Q: The target is a DUF952 domain-containing protein from Rhodobacterales.

Target sequence: MEIYKILRADEWSALRSQKETSGAPIDVSDGFIHFSTAAQARETAAKHFAGADGLYLAALDSDALGDALKWEVSRGDALFPHLYGPLRLSDILWCQPLPLGADGTHTFPIGFS

Starting minibinder sequence: SEGERRARVEAAKRKLEKVLRRHAEKFFKAAREEGIPLDELKRAFLPLGRAIAEVNAPDDPGAQEEIVELAERVFDEAARAEQ

In silico complex, binder last:
């Protein structure tokens, strides 16, 4: 299934150059990388990235991440995908800008659920 | 070796064709529901194909162009199936 990570511009730039990352500061602090389903990604953008420019949306195949990917209960008693290990550039299916629209909300790709 | 590189590129393209077809299906479903013109849809799909190419073959411009060509072929085939 596709899962998603919202990246700031400097985080995406670092991942491209270093070929892997331990994640955003919160991911490093928590000891695992936070991902989202499509619906959770929209919620994350609204709650944690409101008004932010320079965002990117990365898509991954959760099945390709193996046993390091665990689905764990988090906010709202929903299961969230957590990666116990590095995110590698080779794990990403695609990464596109996640632009801020005129209404202050982010514009997700055509056909994004 | 070049033989190993070629094998990796071909395996990646087979995997990525499945990814591209899933996204094409989502694009055409959205186009039917929202009335998105075909030319606008293609203008959005080809950058997705390039984004896929860049992350899956970051240091191989030849492989990137092969993946972009695959994305265009997948889109065009899906567009014909909609007609």
């Amino acid at each position: 299934m596709e899962i998603y990570k919202i990246l700031r511009a400097d985080e995406w730039s670092a991942l491209r150059s270093q070929k892997e990352t331990s994640g955003a500061p919160i991911d490093v602090s928590d000891g695992f990388i936070h991902f989202s389903t499509a619906a959770q990604a929209r919620e994350t953008a609204a709650k944690h990235f409101a008004g932010a420019d320079g965002l990117y949306l990365a898509a991954l195949d959760s099945d390709a991440l193996g046993d390091a990917l665990k689905w764990e209960v988090s906010r709202g008693d929903a299961l969230f995908p957590h990666l116990y290990g590095p995110l590698r550039l080779s794990d990403i299916l695609w990464c596109q800008p996640l632009p801020l629209g005129a209404d202050g909300t982010h514009t997700f790709p055509i056909g994004f659920s | 070796s070049e033989g190993e590189r070629r094998a990796r590129v071909e395996a990646a393209k087979r995997k990525l064709e499945k990814v591209l077809r899933r996204h094409a299906e989502k694009f055409f479903k959205a186009a039917r529901e929202e009335g998105i013109p075909l030319d606008e849809l293609k203008r959005a799909f080809l950058p997705l194909g390039r984004a896929i190419a860049e992350v899956n073959a970051p240091d191989d411009p030849g492989a990137q162009e092969e993946i972009v060509e695959l994305a265009e072929r997948v889109f065009d085939e899906a567009a014909r199936a909609e007609q």

A: Every structure and outcome discussed here is computed rather than measured.

Q: The first step makes A51P and I52S in the binder's second helix. A51 grazes the target's W94, C95 and Q96, while I52 rests on W94. What happens?

A: The pair is predicted to be severely damaging, so the starting design remains the incumbent, the best so far. No reliable binding pose emerges. Proline may distort the helix and serine may leave W94 uncovered, but their effects cannot be separated.

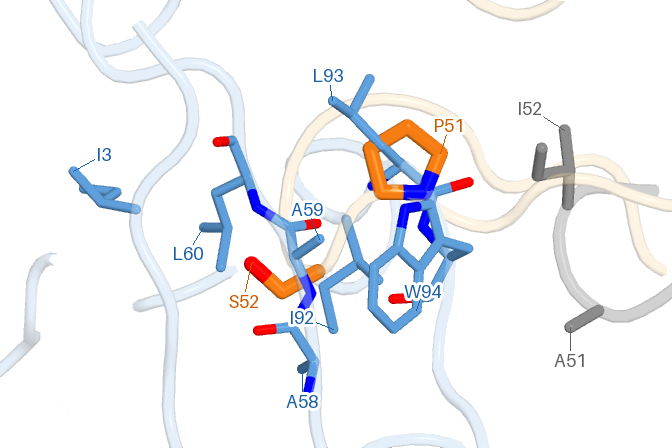
A51P and I52S are overlaid on the earlier pose near target I92, L93 and W94, with old side chains gray, new ones orange and target residues blue. These views use one predicted model apiece and draw its polar contacts as dashes; some don't hold up in repeat predictions, and the text doesn't count them.

Q: What about P58V, at a binder loop residue with no lasting target contact?

A: It underperforms badly in silico, and the binder's placement becomes uncertain. Contacts don't explain this, though proline may help shape the loop.

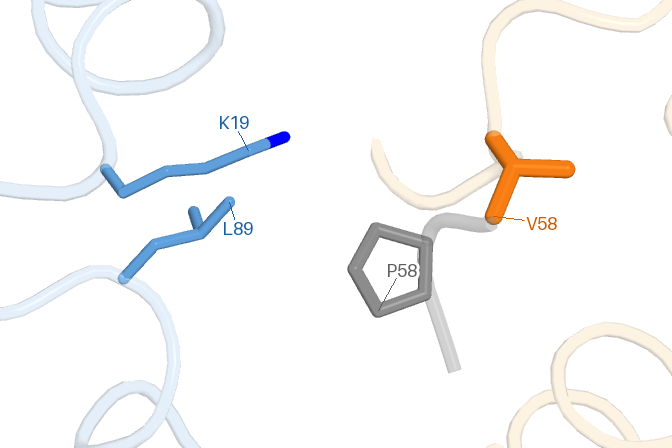
P58V is shown with target K19 and L89.

Q: Binder L48, in the second helix, lies against target W94 and Q96. How does L48D fare?

A: It is far inferior to the incumbent by the score, with no dependable pose. Burying a charge where leucine covers an aromatic ring is probably costly.

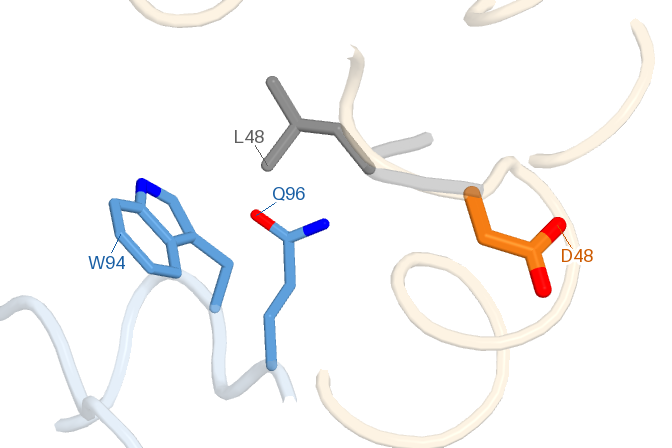
L48D is overlaid on the earlier pose beside target W94 and Q96.

Q: And R22K, at a position in the binder's first helix without a steady target contact?

A: The edit is predicted to be tolerated, with essentially no change, and the incumbent stays. Lysine finds no partner either, although binder V55 gains contact with target W94. Swapping positive side chains here seems to matter little.

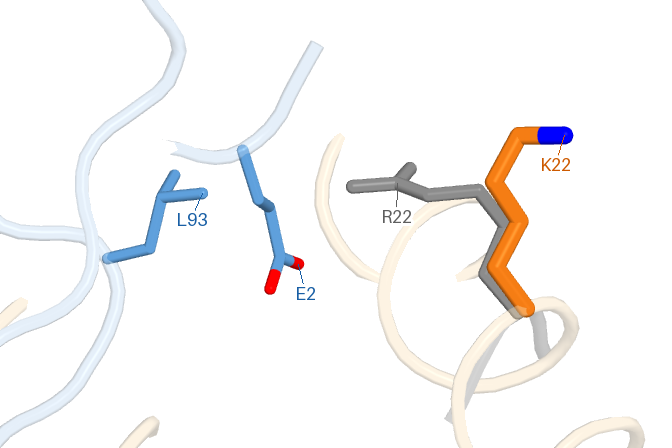
R22K appears with target E2 and L93.

Q: The next step pairs L48F with N56G in the second helix. L48 touches target W94 and Q96, and N56 hydrogen-bonds to the backbone of target L93. What follows?

A: The variant underperforms in silico. F48 keeps only W94, G56 loses the backbone bond, and binder H23 loses its hydrogen bond to target E2. Those missing bonds may account for the drop, though neither edit is isolated.

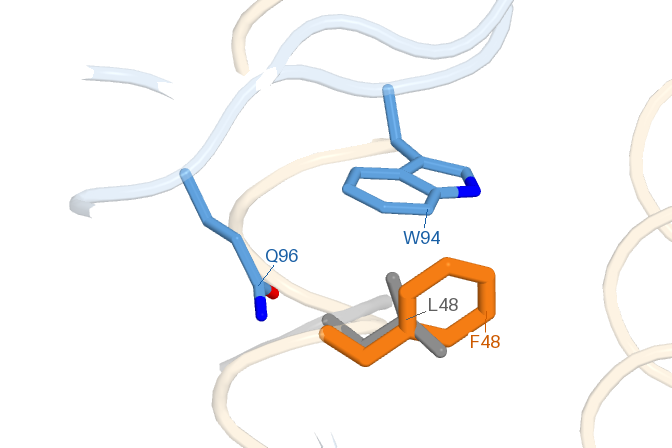
L48F is shown beside target W94 and Q96.

Q: Suppose that leucine on target W94 and Q96 changes through L48Q instead?

A: That is predicted to be highly damaging, and no clear pose forms. Glutamine is neutral, so charge alone is unlikely to be the problem at this position. Leucine's nonpolar surface probably matters.

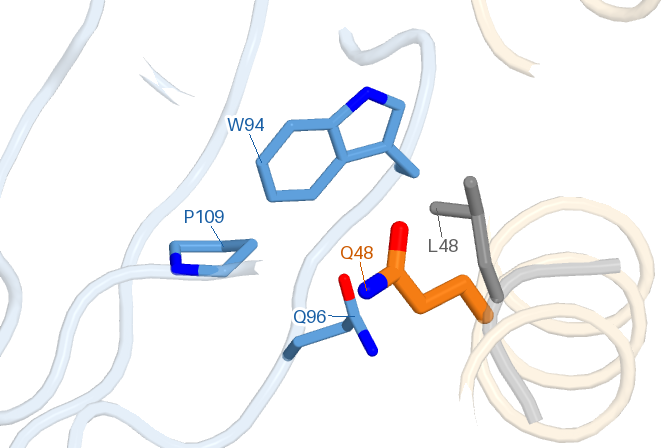
L48Q is laid onto the earlier pose near target W94, Q96 and P109.

Q: What of N56Q with D59L? N56 bonds to the target's L93 backbone, and D59, in a binder loop, brushes target K19.

A: Together they are far inferior by the score, leaving the pose unresolved. The longer glutamine may misplace the hydrogen-bonding amide, or leucine may unsettle the loop.

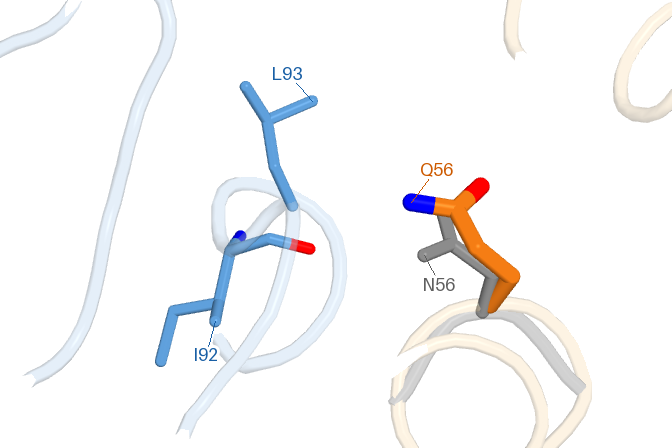
N56Q is overlaid on the earlier pose next to target I92 and L93.

Q: F27, in the binder's first helix, presses against target I110. What does F27S do?

A: It underperforms heavily in silico, and the binder cannot be placed reliably. Small, polar serine presumably cannot replace the ring's hydrophobic cover over I110.

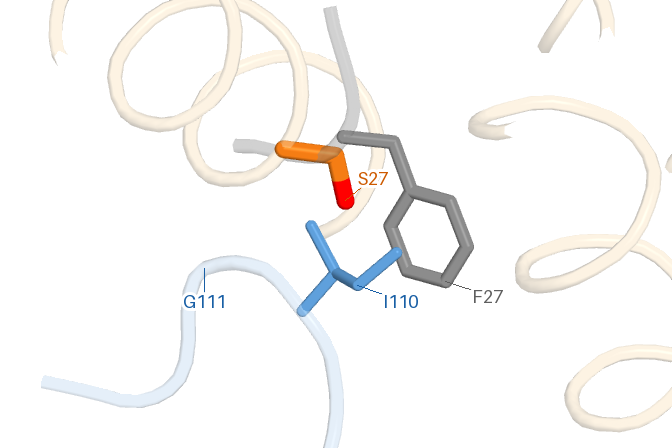
F27S is shown with target I110 and G111.

Q: How about L48S, again at the leucine touching target W94 and Q96?

A: By the score it is far inferior, so the starting design is still the incumbent. No trustworthy pose appears. As with aspartate and glutamine, lost nonpolar packing is the likely cause.

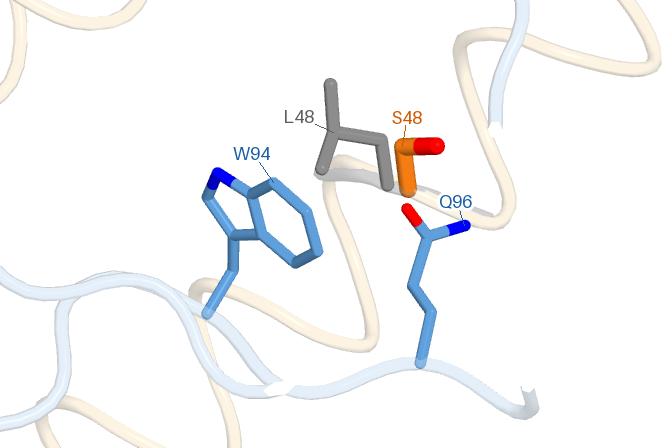
L48S is laid onto the earlier pose beside target W94 and Q96.

Q: Binder I52 sits against target W94. What comes of I52M?

A: It is predicted to be advantageous, and this variant becomes the incumbent. M52 still meets W94, while binder V19 gains contact with target L93 and binder L48 lets go of target Q96. Flexible, unbranched methionine may fit the ring better and let the helices settle differently.

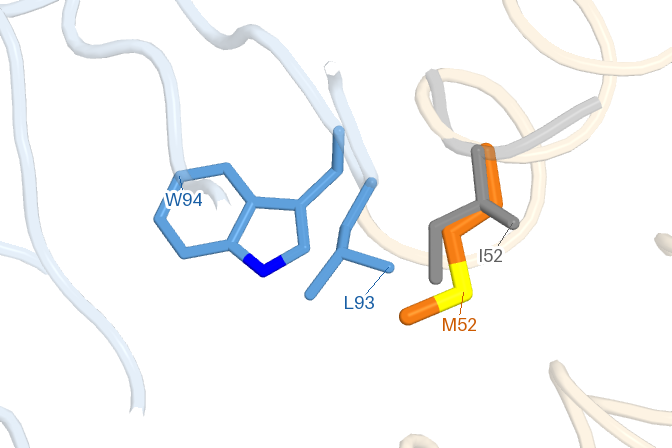
I52M appears with target L93 and W94.

Q: On that design come H23F and I36Y. H23, in the first helix, touches and hydrogen-bonds to target E2 and W94, and the loop residue I36 leans on target I110. What is the result?

A: The pair greatly underperforms the incumbent in silico and yields no credible pose. Phenylalanine cannot make histidine's hydrogen bonds, and tyrosine may crowd I110. Either could be responsible.

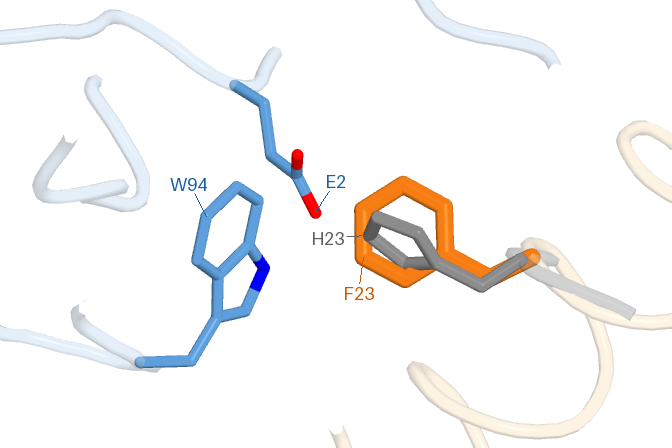
H23F is overlaid on the earlier pose near target E2 and W94.

Q: With binder M52 resting on target W94, what does M52W give?

A: It is predicted to be very damaging, with no settled pose. Tryptophan is probably too bulky and rigid for a space that accepts isoleucine or methionine.

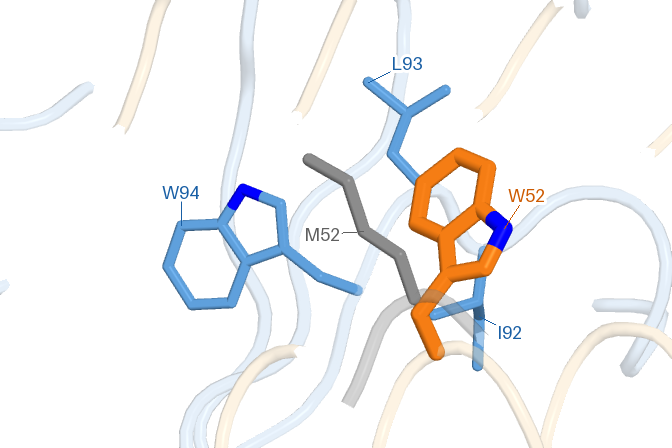
M52W is shown with target I92, L93 and W94.

Q: Consider K18R and H23K in the first helix. K18 has no regular partner, while H23 bonds to target E2 and W94. How do they fare?

A: The variant is inferior by the score. R18 makes no steady contact, K23 forms a salt bridge with E2 and touches W94 without a hydrogen bond, and binder L48 regains target Q96. Histidine's bonding geometry may be worth more than a charge pair, though K18R could contribute.

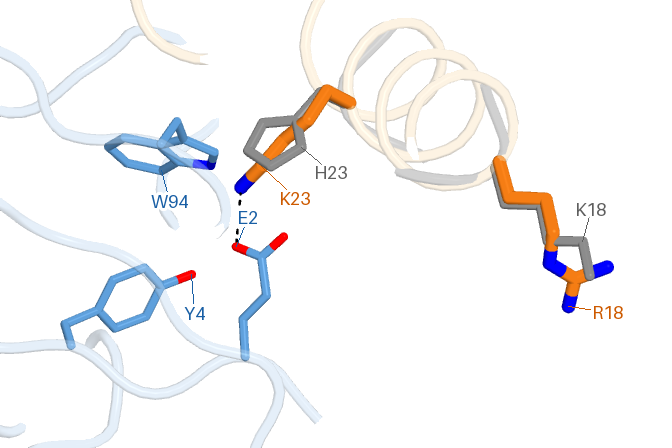
H23K and K18R appear with target E2, Y4 and W94.

Q: L41, in the binder's second helix, contacts target I110. What about L41M?

A: It comes out about level by the score and is not carried forward. M41 loses steady contact with I110, which suggests that this particular contact is dispensable.

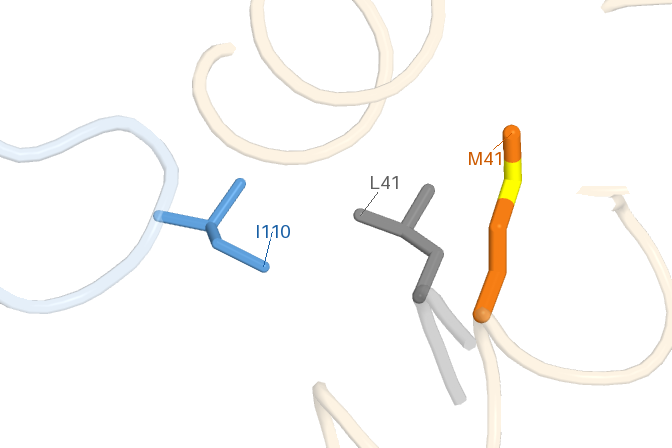
L41M is shown near target I110.

Q: The next step combines R21K in the first helix with P47D in the second. R21 has no stable target contact, and P47 only skims target Q96. What happens?

A: This variant outperforms the incumbent in silico and replaces it, so both edits join I52M. K21 still has no partner and D47 still only skims Q96, so contacts don't explain the gain. Removing a proline may steady the helix, but neither edit can be credited alone.

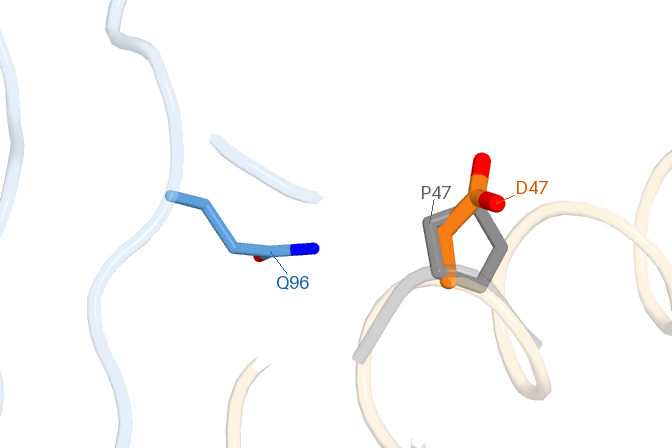
P47D appears beside target Q96.

Q: And K15N with A44L? K15, in the first helix, lightly touches target L93, and A44, in the second, now only grazes target I110.

A: The pair is predicted to be damaging. N15 remains marginal, while L44 settles against I110 and binder L41 loses its contact there. The leucines may compete for space, or asparagine may weaken the first helix.

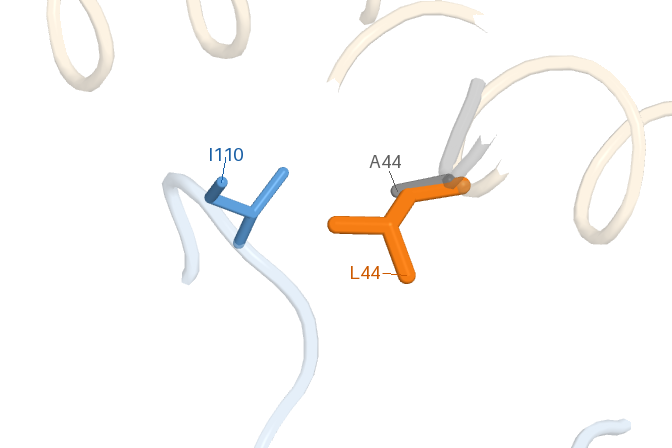
A44L is shown with target I110.

Q: In the second helix, D47 brushes target Q96 and A51 now sits against it. What do D47S and A51T do?

A: They are far inferior by the score. S47 has no lasting contact, while T51 stays on Q96. That modest change hardly explains the loss, though branched threonine may fit poorly in the helix.

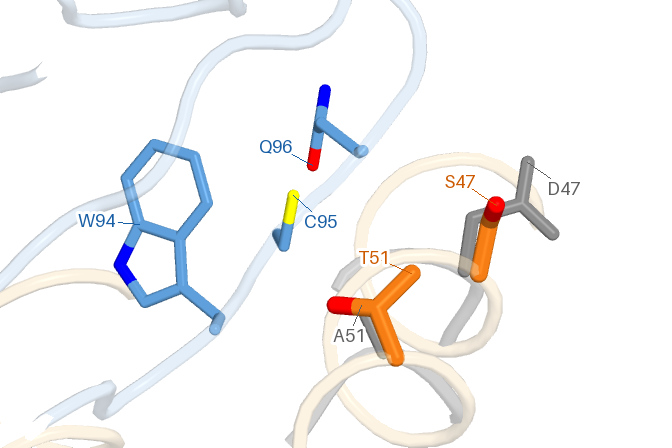
A51T and D47S appear with target W94, C95 and Q96.

Q: What about K42Y, at a second-helix position with no consistent target contact?

A: It underperforms sharply in silico. Tyrosine makes no steady contact either, so the interface offers no explanation. An effect on the binder's own fold is possible.

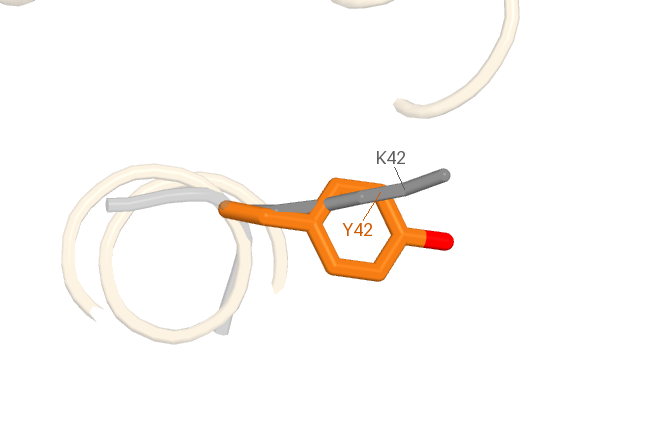
K42Y is shown with no target residue close enough to draw.

Q: Binder L48 now rests on target W94 alone. How does L48Y fare?

A: It is predicted to be strongly damaging, even though Y48 still lies on W94. Together with the other edits here, this suggests that the site favors leucine's size and shape as well as its nonpolar character.

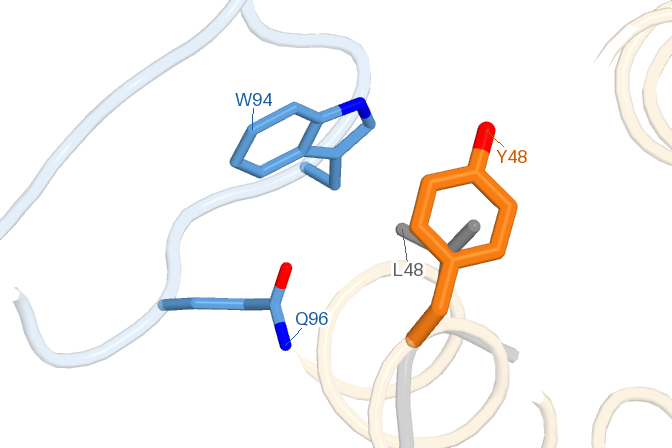
L48Y appears beside target W94 and Q96.

Q: Which design is best overall?

A: The incumbent carrying R21K, P47D and I52M. It is far superior to the start by the score, and its interface is predicted with confidence.

Final sequence: SEGERRARVEAAKRKLEKVLKRHAEKFFKAAREEGIPLDELKRAFLDLGRAMAEVNAPDDPGAQEEIVELAERVFDEAARAEQ

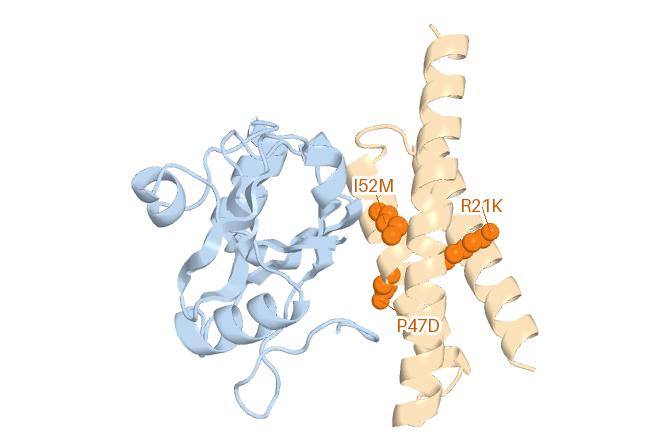
The whole final complex shows the target in pale blue and the binder in pale orange, with side chains that differ from the start as orange spheres.

Q: What does this target want from a binder?

A: The predictions favor medium-sized nonpolar side chains on the target's strand residue W94, with leucine at binder position 48 and methionine at 52. Polar anchors flank them: binder H23 hydrogen-bonds to target E2, and binder N56 to the backbone of target L93. Binder V55 covers target W12 and I92, and the small A51 meets target Q96. At a second patch, binder F27, I36 and L41 surround the target's loop residue I110, and binder K26 touches target G111. There, F27 appears important, while position 41 accepts methionine.

The predictions disfavor polar or aromatic residues at binder position 48, tryptophan at 52 and serine at 27. They also favor keeping H23, I36, A51 and N56, although that evidence comes only from paired edits. Positions without target contacts need care too, since P58V and K42Y are both predicted to be very damaging.